The target is a NIPSNAP family protein from a Rhodospirillaceae bacterium.

Target sequence: MIIDHRTYDFHPGKMKAWIDVYEKYALPLQKKYLGNFIGFFTTEVGPINQVTFMWGFQDAGDRERRRAEMEADPGWAEFARRSSELGALKQQTDKLIRPVSFSPIQ

Starting binder sequence: SREERAFEAFEGMSEEEKREFLRRVLERRFGPGRPVIEVIIEAALEVKSAEQFAQFVMMISGRFERELFAALEEEARR

This is the structural model for those sequences.
């Protein structure tokens, strides 16, 4: 499994509203199209205006195909519109990672 | 910035020019006649700032973002 590890930073006071929009408009589409949902986390200590979330795929090609199908769903454009209207997102970082042999997630 | 110049070029178009321009770029990405194209066009016409524009375009897809900004840079040179 390869894991798409995403970190989004928000302007102060805007993270909760963005999470609500994500849960309502993005998450159903991600569940429909993407692979294995690993988790979605806020930061308790450290950069508190930050979320981290991860989806697992067979490989990078599987990720590309699944994301392309999701991005072609008109609902994804609706999410993008609502997300951008909030002006909440300050920065996003994305990396592809792999578990090592002793990781409980494989 | 690149994002400000791209948004200025987009905002310099009439509404009909914006629709035609976006449709051409989106059809290259998604294929002609796809319902998602019209949803993106209507959403893009409601954008109010360069920051909102960049966030919207990036969230749609990275490939679309790259193609759109390249096309807007070309438009700005004319």

All structures and binding outcomes described here are computed predictions, and none comes from an experiment.

## Variant 1: Gln52Met

Q: Gln52, in the binder's fourth helix, rests against the target's Ser84. What happens when it becomes a hydrophobic methionine?

A: Predicted affinity stays about the same, and the starting binder remains the parent sequence, the best design so far on which each variant is built. Met52 only grazes the target's Ser84 and Glu85, while the binder's Gln55 picks up Ser84, perhaps making up the difference.

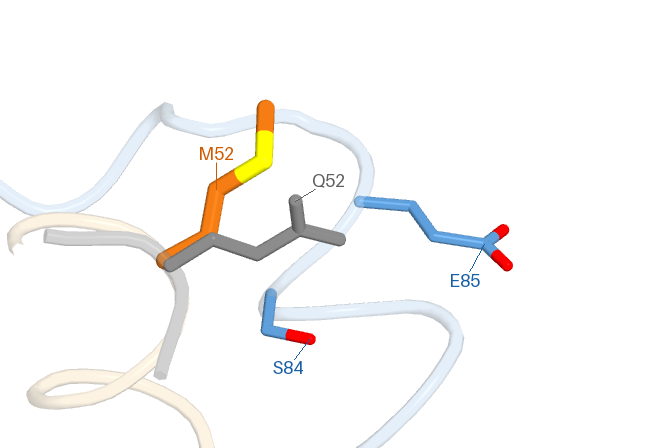
Gln52Met beside Ser84 and Glu85, with the old side chain in gray, the new one in orange and target residues in blue. Throughout, dashed lines are the polar contacts of just the one model drawn; the text counts only contacts that most of the models share.

## Variant 2: Val36Phe

Q: Val36, in the binder's third helix, lies against the target's Ala72 and Pro74. How does a larger, aromatic side chain fare here?

A: Computed binding goes down, so valine stays. Phe36 reaches the same two residues, but the binder's Phe30 and Val39 lose their respective contacts with target Ala72 and Ala77. The bulky ring probably props its neighbors away from the surface.

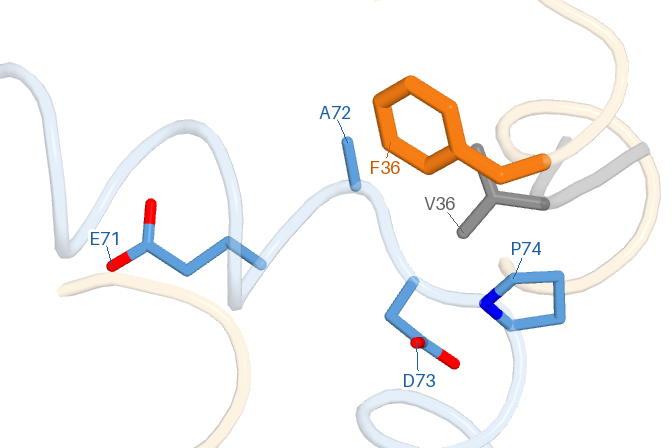
Val36Phe with target residues Glu71, Ala72, Asp73 and Pro74.

## Variant 3: Phe30Glu + Pro35Glu + Val36Trp

Q: The binder's Phe30, in helix 2, leans on target Glu71 and Ala72. In helix 3, its Pro35 brushes target Pro74 and its Val36 meets Ala72 and Pro74. What do two glutamates and a tryptophan do?

A: They are predicted to impair binding severely and are discarded. The binder can no longer be placed reliably. Glu30 may repel the target's Glu71 and Trp36 may crowd the interface, but their effects cannot be separated.

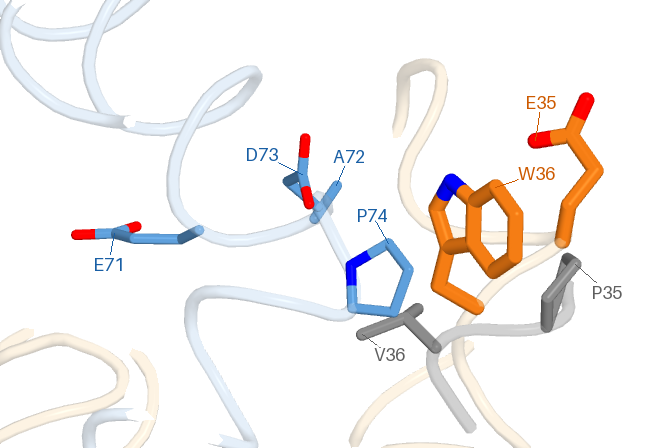
Val36Trp and Pro35Glu near target residues Glu71, Ala72, Asp73 and Pro74.

## Variant 4: Arg66Gln

Q: Arg66, in the binder's fifth helix, has no lasting contact with the target. Does replacing it with neutral glutamine matter?

A: Predicted affinity is higher, and Arg66Gln enters the parent sequence. Gln66 also stays off the target, although the binder's Gln55 gains a contact with target Ser84. That contact appears without benefit in variant 1, so it is not a sufficient explanation.

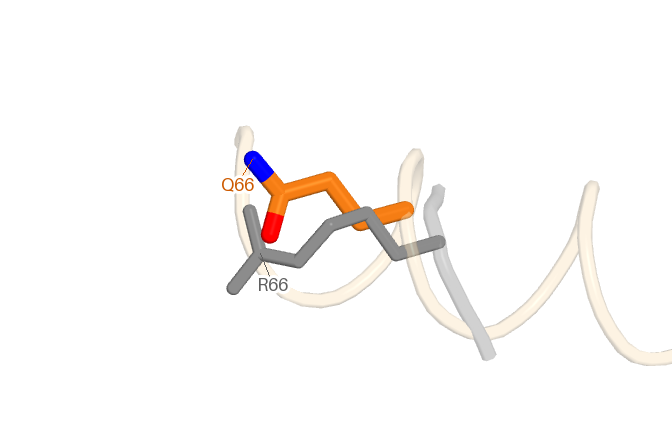
Arg66Gln, with no target residue near enough to draw.

## Variant 5: Val57Pro

Q: The binder's Val57 sits in helix 4 and makes no steady contact with the target. What follows from a proline here?

A: Computed binding goes down sharply, and the mutation is dropped. No dependable bound arrangement emerges. Proline lacks the backbone hydrogen that a helix needs for hydrogen bonding, so it probably distorts the segment presenting the binder's Phe56, Met59 and Ile60.

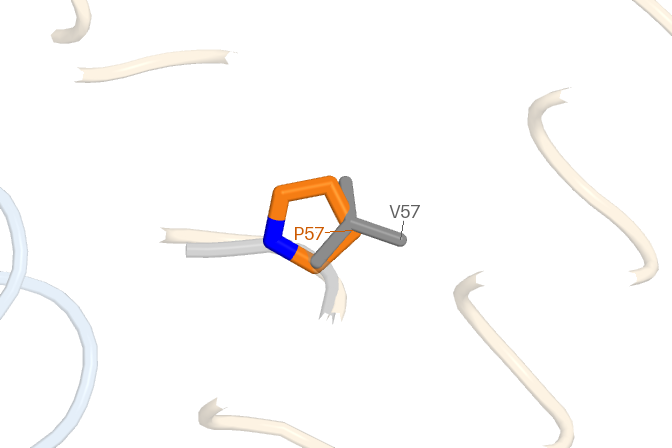
Val57Pro, with no target residue within drawing range.

## Variant 6: Arg29Trp + Glu46Phe + Ile60Glu

Q: The binder's Arg29 (helix 2) forms a salt bridge with target Glu71, and its Glu46 (helix 3) lies near the like-charged target Glu85. Its Ile60 (helix 4) touches target Ala77 and Ala80 and makes a backbone hydrogen bond to Trp76. How do two aromatics and an acid compare?

A: Predicted affinity is far lower, so the parent sequence stands. The binder's position becomes uncertain. Any relief of repulsion at position 46 is plausibly outweighed by losing the salt bridge and pressing a charge against two alanines.

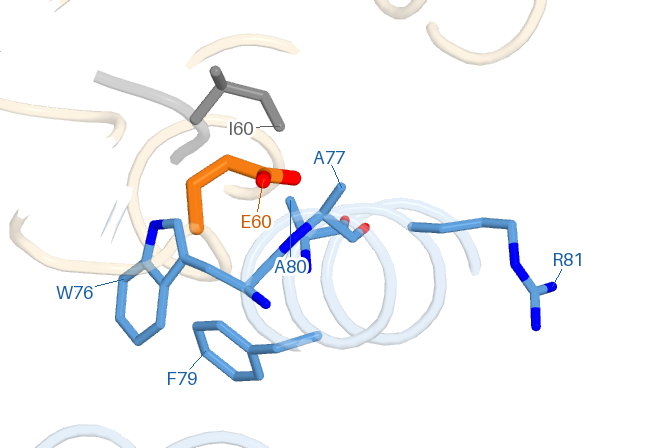
Ile60Glu, laid onto the parent's pose, with target residues Trp76, Ala77, Phe79, Ala80 and Arg81.

## Variant 7: Arg34Lys + Val47Ala + Ser61Gly

Q: All three positions lie in binder loops. Arg34 skims the target's Ala72, Val47 has no regular target partner, and Ser61 rests on the target's Glu71. What comes of making each smaller?

A: The combination is predicted to improve binding, and all three mutations join the parent sequence. Lys34 and Ala47 hold no steady target contact, and Gly61 only brushes Glu71. The contacts do not explain the gain. Glycine might ease the turn after helix 4, but no single mutation can be credited.

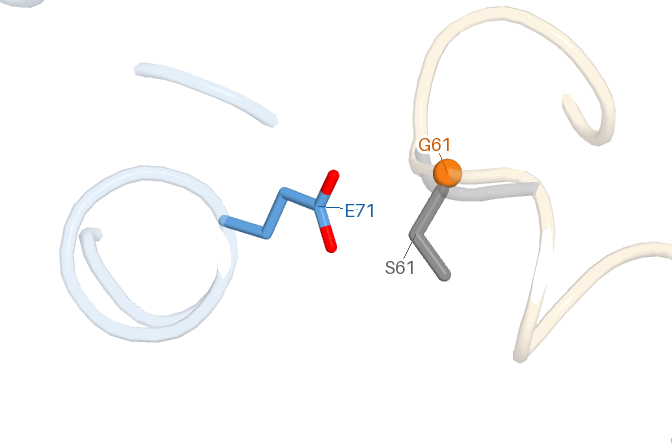
Ser61Gly beside the target's Glu71.

## Variant 8: Phe56Asn

Q: Phe56, in the binder's fourth helix, presses against target Ala80 and Arg81. What is the effect of a small, polar asparagine?

A: Computed binding goes down steeply, and phenylalanine is retained. The variant has no clearly defined placement on the target. The ring likely covers the alanine's methyl group and the arginine's hydrocarbon stem, a nonpolar surface that asparagine matches poorly.

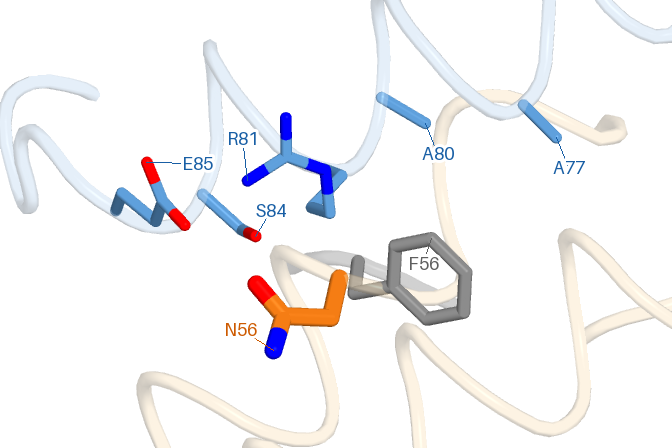
Phe56Asn, laid onto the parent's pose, with target residues Ala77, Ala80, Arg81, Ser84 and Glu85.

## Variant 9: Phe30Asn + Glu51Met + Arg63Glu

Q: The binder's Phe30 contacts target Glu71 and Ala72, its Glu51 (helix 4) grazes target His11 and Leu89, and its Arg63 (helix 5) forms a salt bridge with target Glu64. What happens when all three change?

A: Predicted affinity is much lower, and none is kept. Asn30 and Glu63 lose hold of the target, while Met51 just reaches target Gly87. The binder's Gly62 gains a backbone hydrogen bond to target Glu71, and its Glu46 no longer sits near target Glu85. The lost ring and salt bridge probably matter more than these compensations.

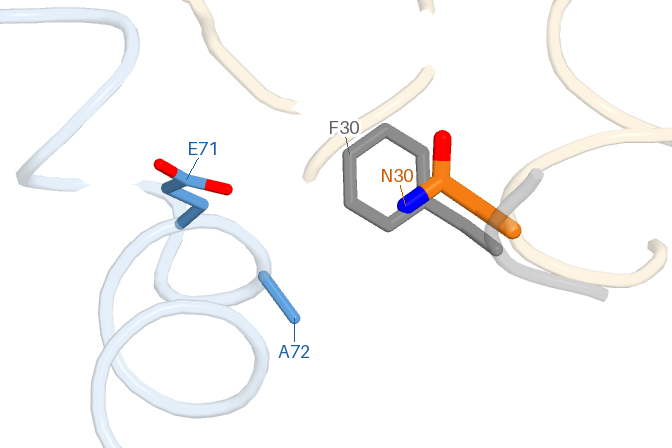
Phe30Asn with the target's Glu71 and Ala72.

## Variant 10: Met59Gln + Ile60Lys + Arg63Thr

Q: In helix 4, the binder's Met59 and Ile60 together cover target Ala77, Phe79 and Ala80, and both make backbone hydrogen bonds to Trp76. Its Arg63 pairs with target Glu64. How do glutamine, lysine and threonine perform?

A: Together they are predicted to impair binding greatly, leaving the parent sequence unchanged. No trustworthy complex results. Polar groups on a hydrophobic patch are a likely cause, and the missing salt bridge may contribute.

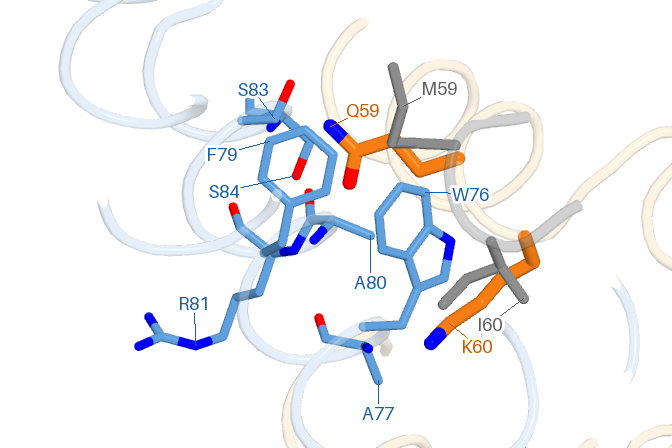
Met59Gln and Ile60Lys, laid onto the parent's pose, with target residues including Trp76, Ala77, Phe79 and Ala80.

## Variant 11: Arg29Asp

Q: The binder's Arg29 forms a salt bridge with the target's Glu71. What does an aspartate do in its place?

A: Computed binding goes down by a wide margin, so arginine stays. Asp29 makes no lasting target contact, and the binder's Phe30 also loses touch with Glu71. This single mutation suggests that a long, positive side chain helps anchor helix 2, whereas a short acid may be repelled.

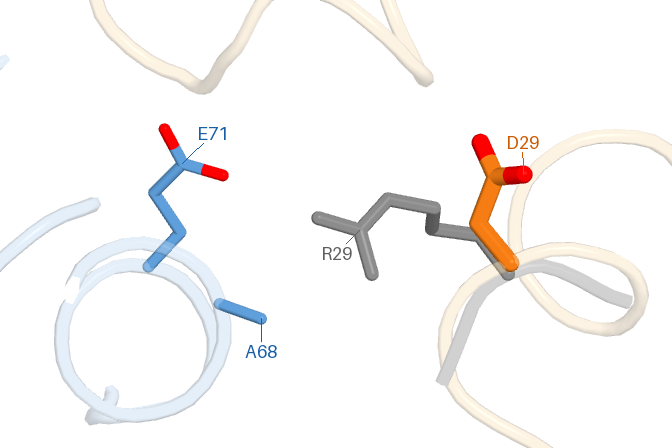
Arg29Asp with the target's Ala68 and Glu71.

## Variant 12: Phe30Arg + Val39Asn + Gln52Ala

Q: The binder's Phe30 meets target Glu71 and Ala72, its Val39 (helix 3) meets target Ala77, and its Gln52 meets target Ser84. What results from arginine near that glutamate, along with asparagine and alanine?

A: Predicted affinity is far lower, and the variant is set aside. Its placement is too uncertain to read contacts from. Losing hydrophobic cover at positions 30 and 39 probably costs more than any new charge attraction returns.

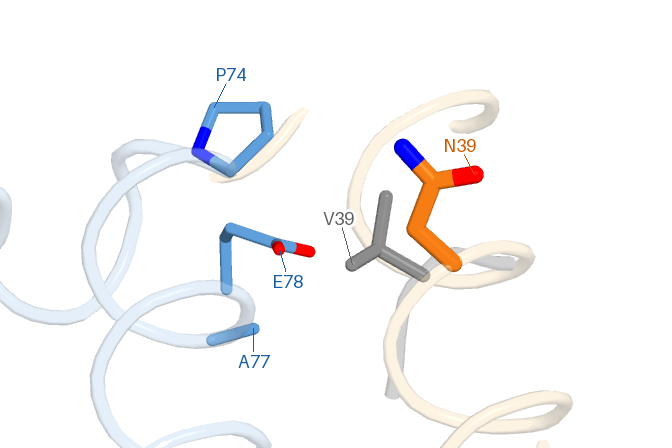
Val39Asn, laid onto the parent's pose, with target residues Pro74, Ala77 and Glu78.

## Variant 13: Phe30Thr + Phe56Asn + Met59Ile

Q: The binder's Phe30 lies on target Glu71 and Ala72, while its Phe56 and Met59 span target Phe79, Ala80 and Arg81. What if both rings become small polar groups and methionine becomes a branched isoleucine?

A: These mutations are predicted to impair binding heavily and are not carried forward. The binder finds no well-defined position. Phe56Asn alone causes a large drop in variant 8, so this result says little about the other two.

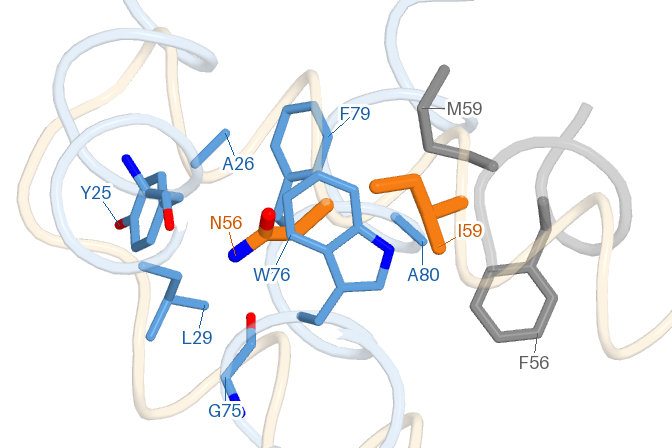
Met59Ile and Phe56Asn, laid onto the parent's pose, with target residues including Tyr25, Trp76, Phe79 and Ala80.

## Variant 14: Val36Pro + Gln52Glu + Glu67Phe

Q: The binder's Val36 touches target Ala72 and Pro74, its Gln52 touches target Ser84, and its Glu67 (helix 5) has no steady target partner. How does this trio of mutations fare?

A: Computed binding goes far down, and the parent sequence is kept. The modelled complex is unreliable. Proline might reshape the start of helix 3, or Glu52 might repel the target's Glu85, but neither effect is isolated.

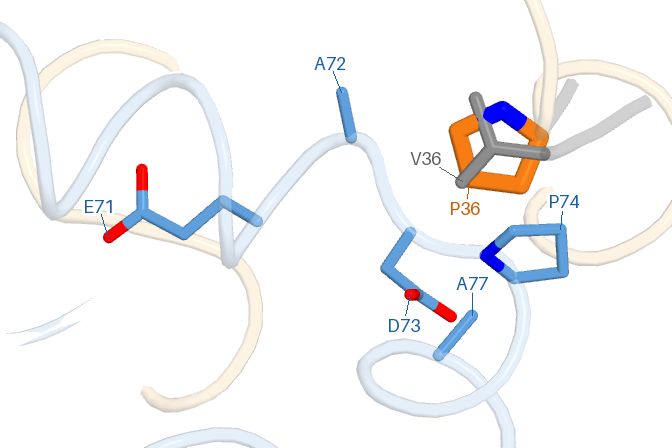
Val36Pro with target residues Glu71, Ala72, Asp73, Pro74 and Ala77.

## Variant 15: Val36Ala

Q: What happens when the binder's Val36, seated against target Ala72 and Pro74, shrinks to alanine?

A: Predicted affinity is essentially unchanged, and valine remains. Ala36 keeps both contacts, and the binder's Met58 gains one with target Leu89. Taken with Val36Phe, this suggests a tight spot that accepts less bulk more readily than more.

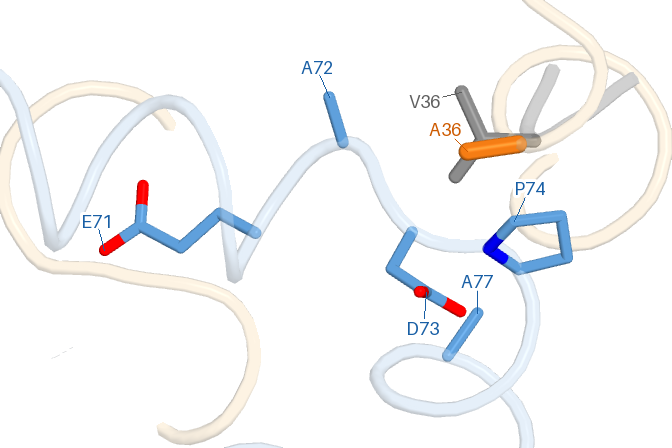
Val36Ala with target residues Glu71, Ala72, Asp73, Pro74 and Ala77.

## Variant 16: Leu26Val

Q: Leu26, in the binder's second helix, has no sustained contact with the target. What does the shorter valine change?

A: Computed binding goes up, and Leu26Val is adopted. Val26 has no steady target contact either, so the interface offers no direct explanation. It may alter how the binder's own helices fit together.

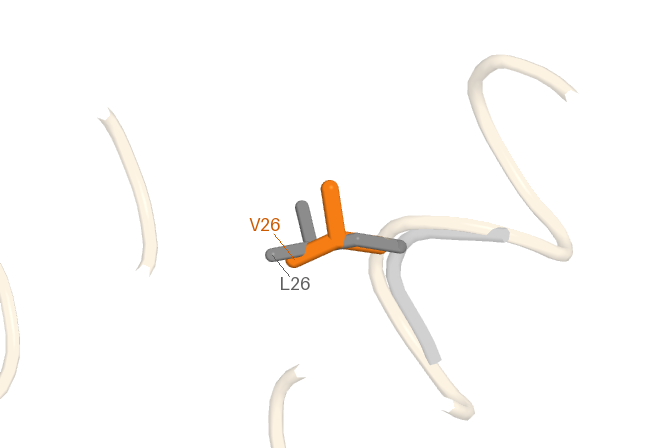
Leu26Val, with no target residue close enough to show.

## What the target wants

The best design carries Leu26Val + Arg34Lys + Val47Ala + Ser61Gly + Arg66Gln. Its predicted affinity is far higher than the starting binder's, and its interface is modelled with confidence.

Final binder sequence: SREERAFEAFEGMSEEEKREFLRRVVERRFGPGKPVIEVIIEAALEAKSAEQFAQFVMMIGGRFEQELFAALEEEARR

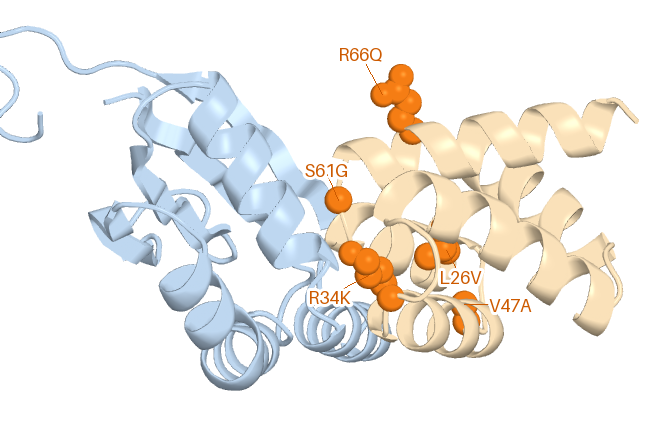
The final complex, with the target in pale blue, the binder in pale orange and side chains that differ from the start as orange spheres.

The predictions favor hydrophobic cover over the target helix around Ala77, Phe79, Ala80 and Arg81. The binder supplies it through aromatic Phe56, nonpolar Met59 and Ile60, and the smaller Val39 and Ala43, with the clearest evidence for Phe56. Backbone hydrogen bonds to target Trp76 accompany this patch, and the binder's Gln55 and Met58 extend the interface to target Leu89 and Gln92.

Near the target's Glu71, the predictions favor a long, positive side chain at binder position 29. They also appear to favor a ring at 30 and arginine at 63, opposite target Glu64, though these change only in combinations. Binder position 36 suits a small nonpolar residue such as valine or alanine.

The predictions argue against acids facing the target's glutamates, polar groups in the hydrophobic patch, bulk at position 36 and proline within helix 4. Every predicted gain here comes from keeping the central contacts and using smaller side chains at the edge of the interface or away from it.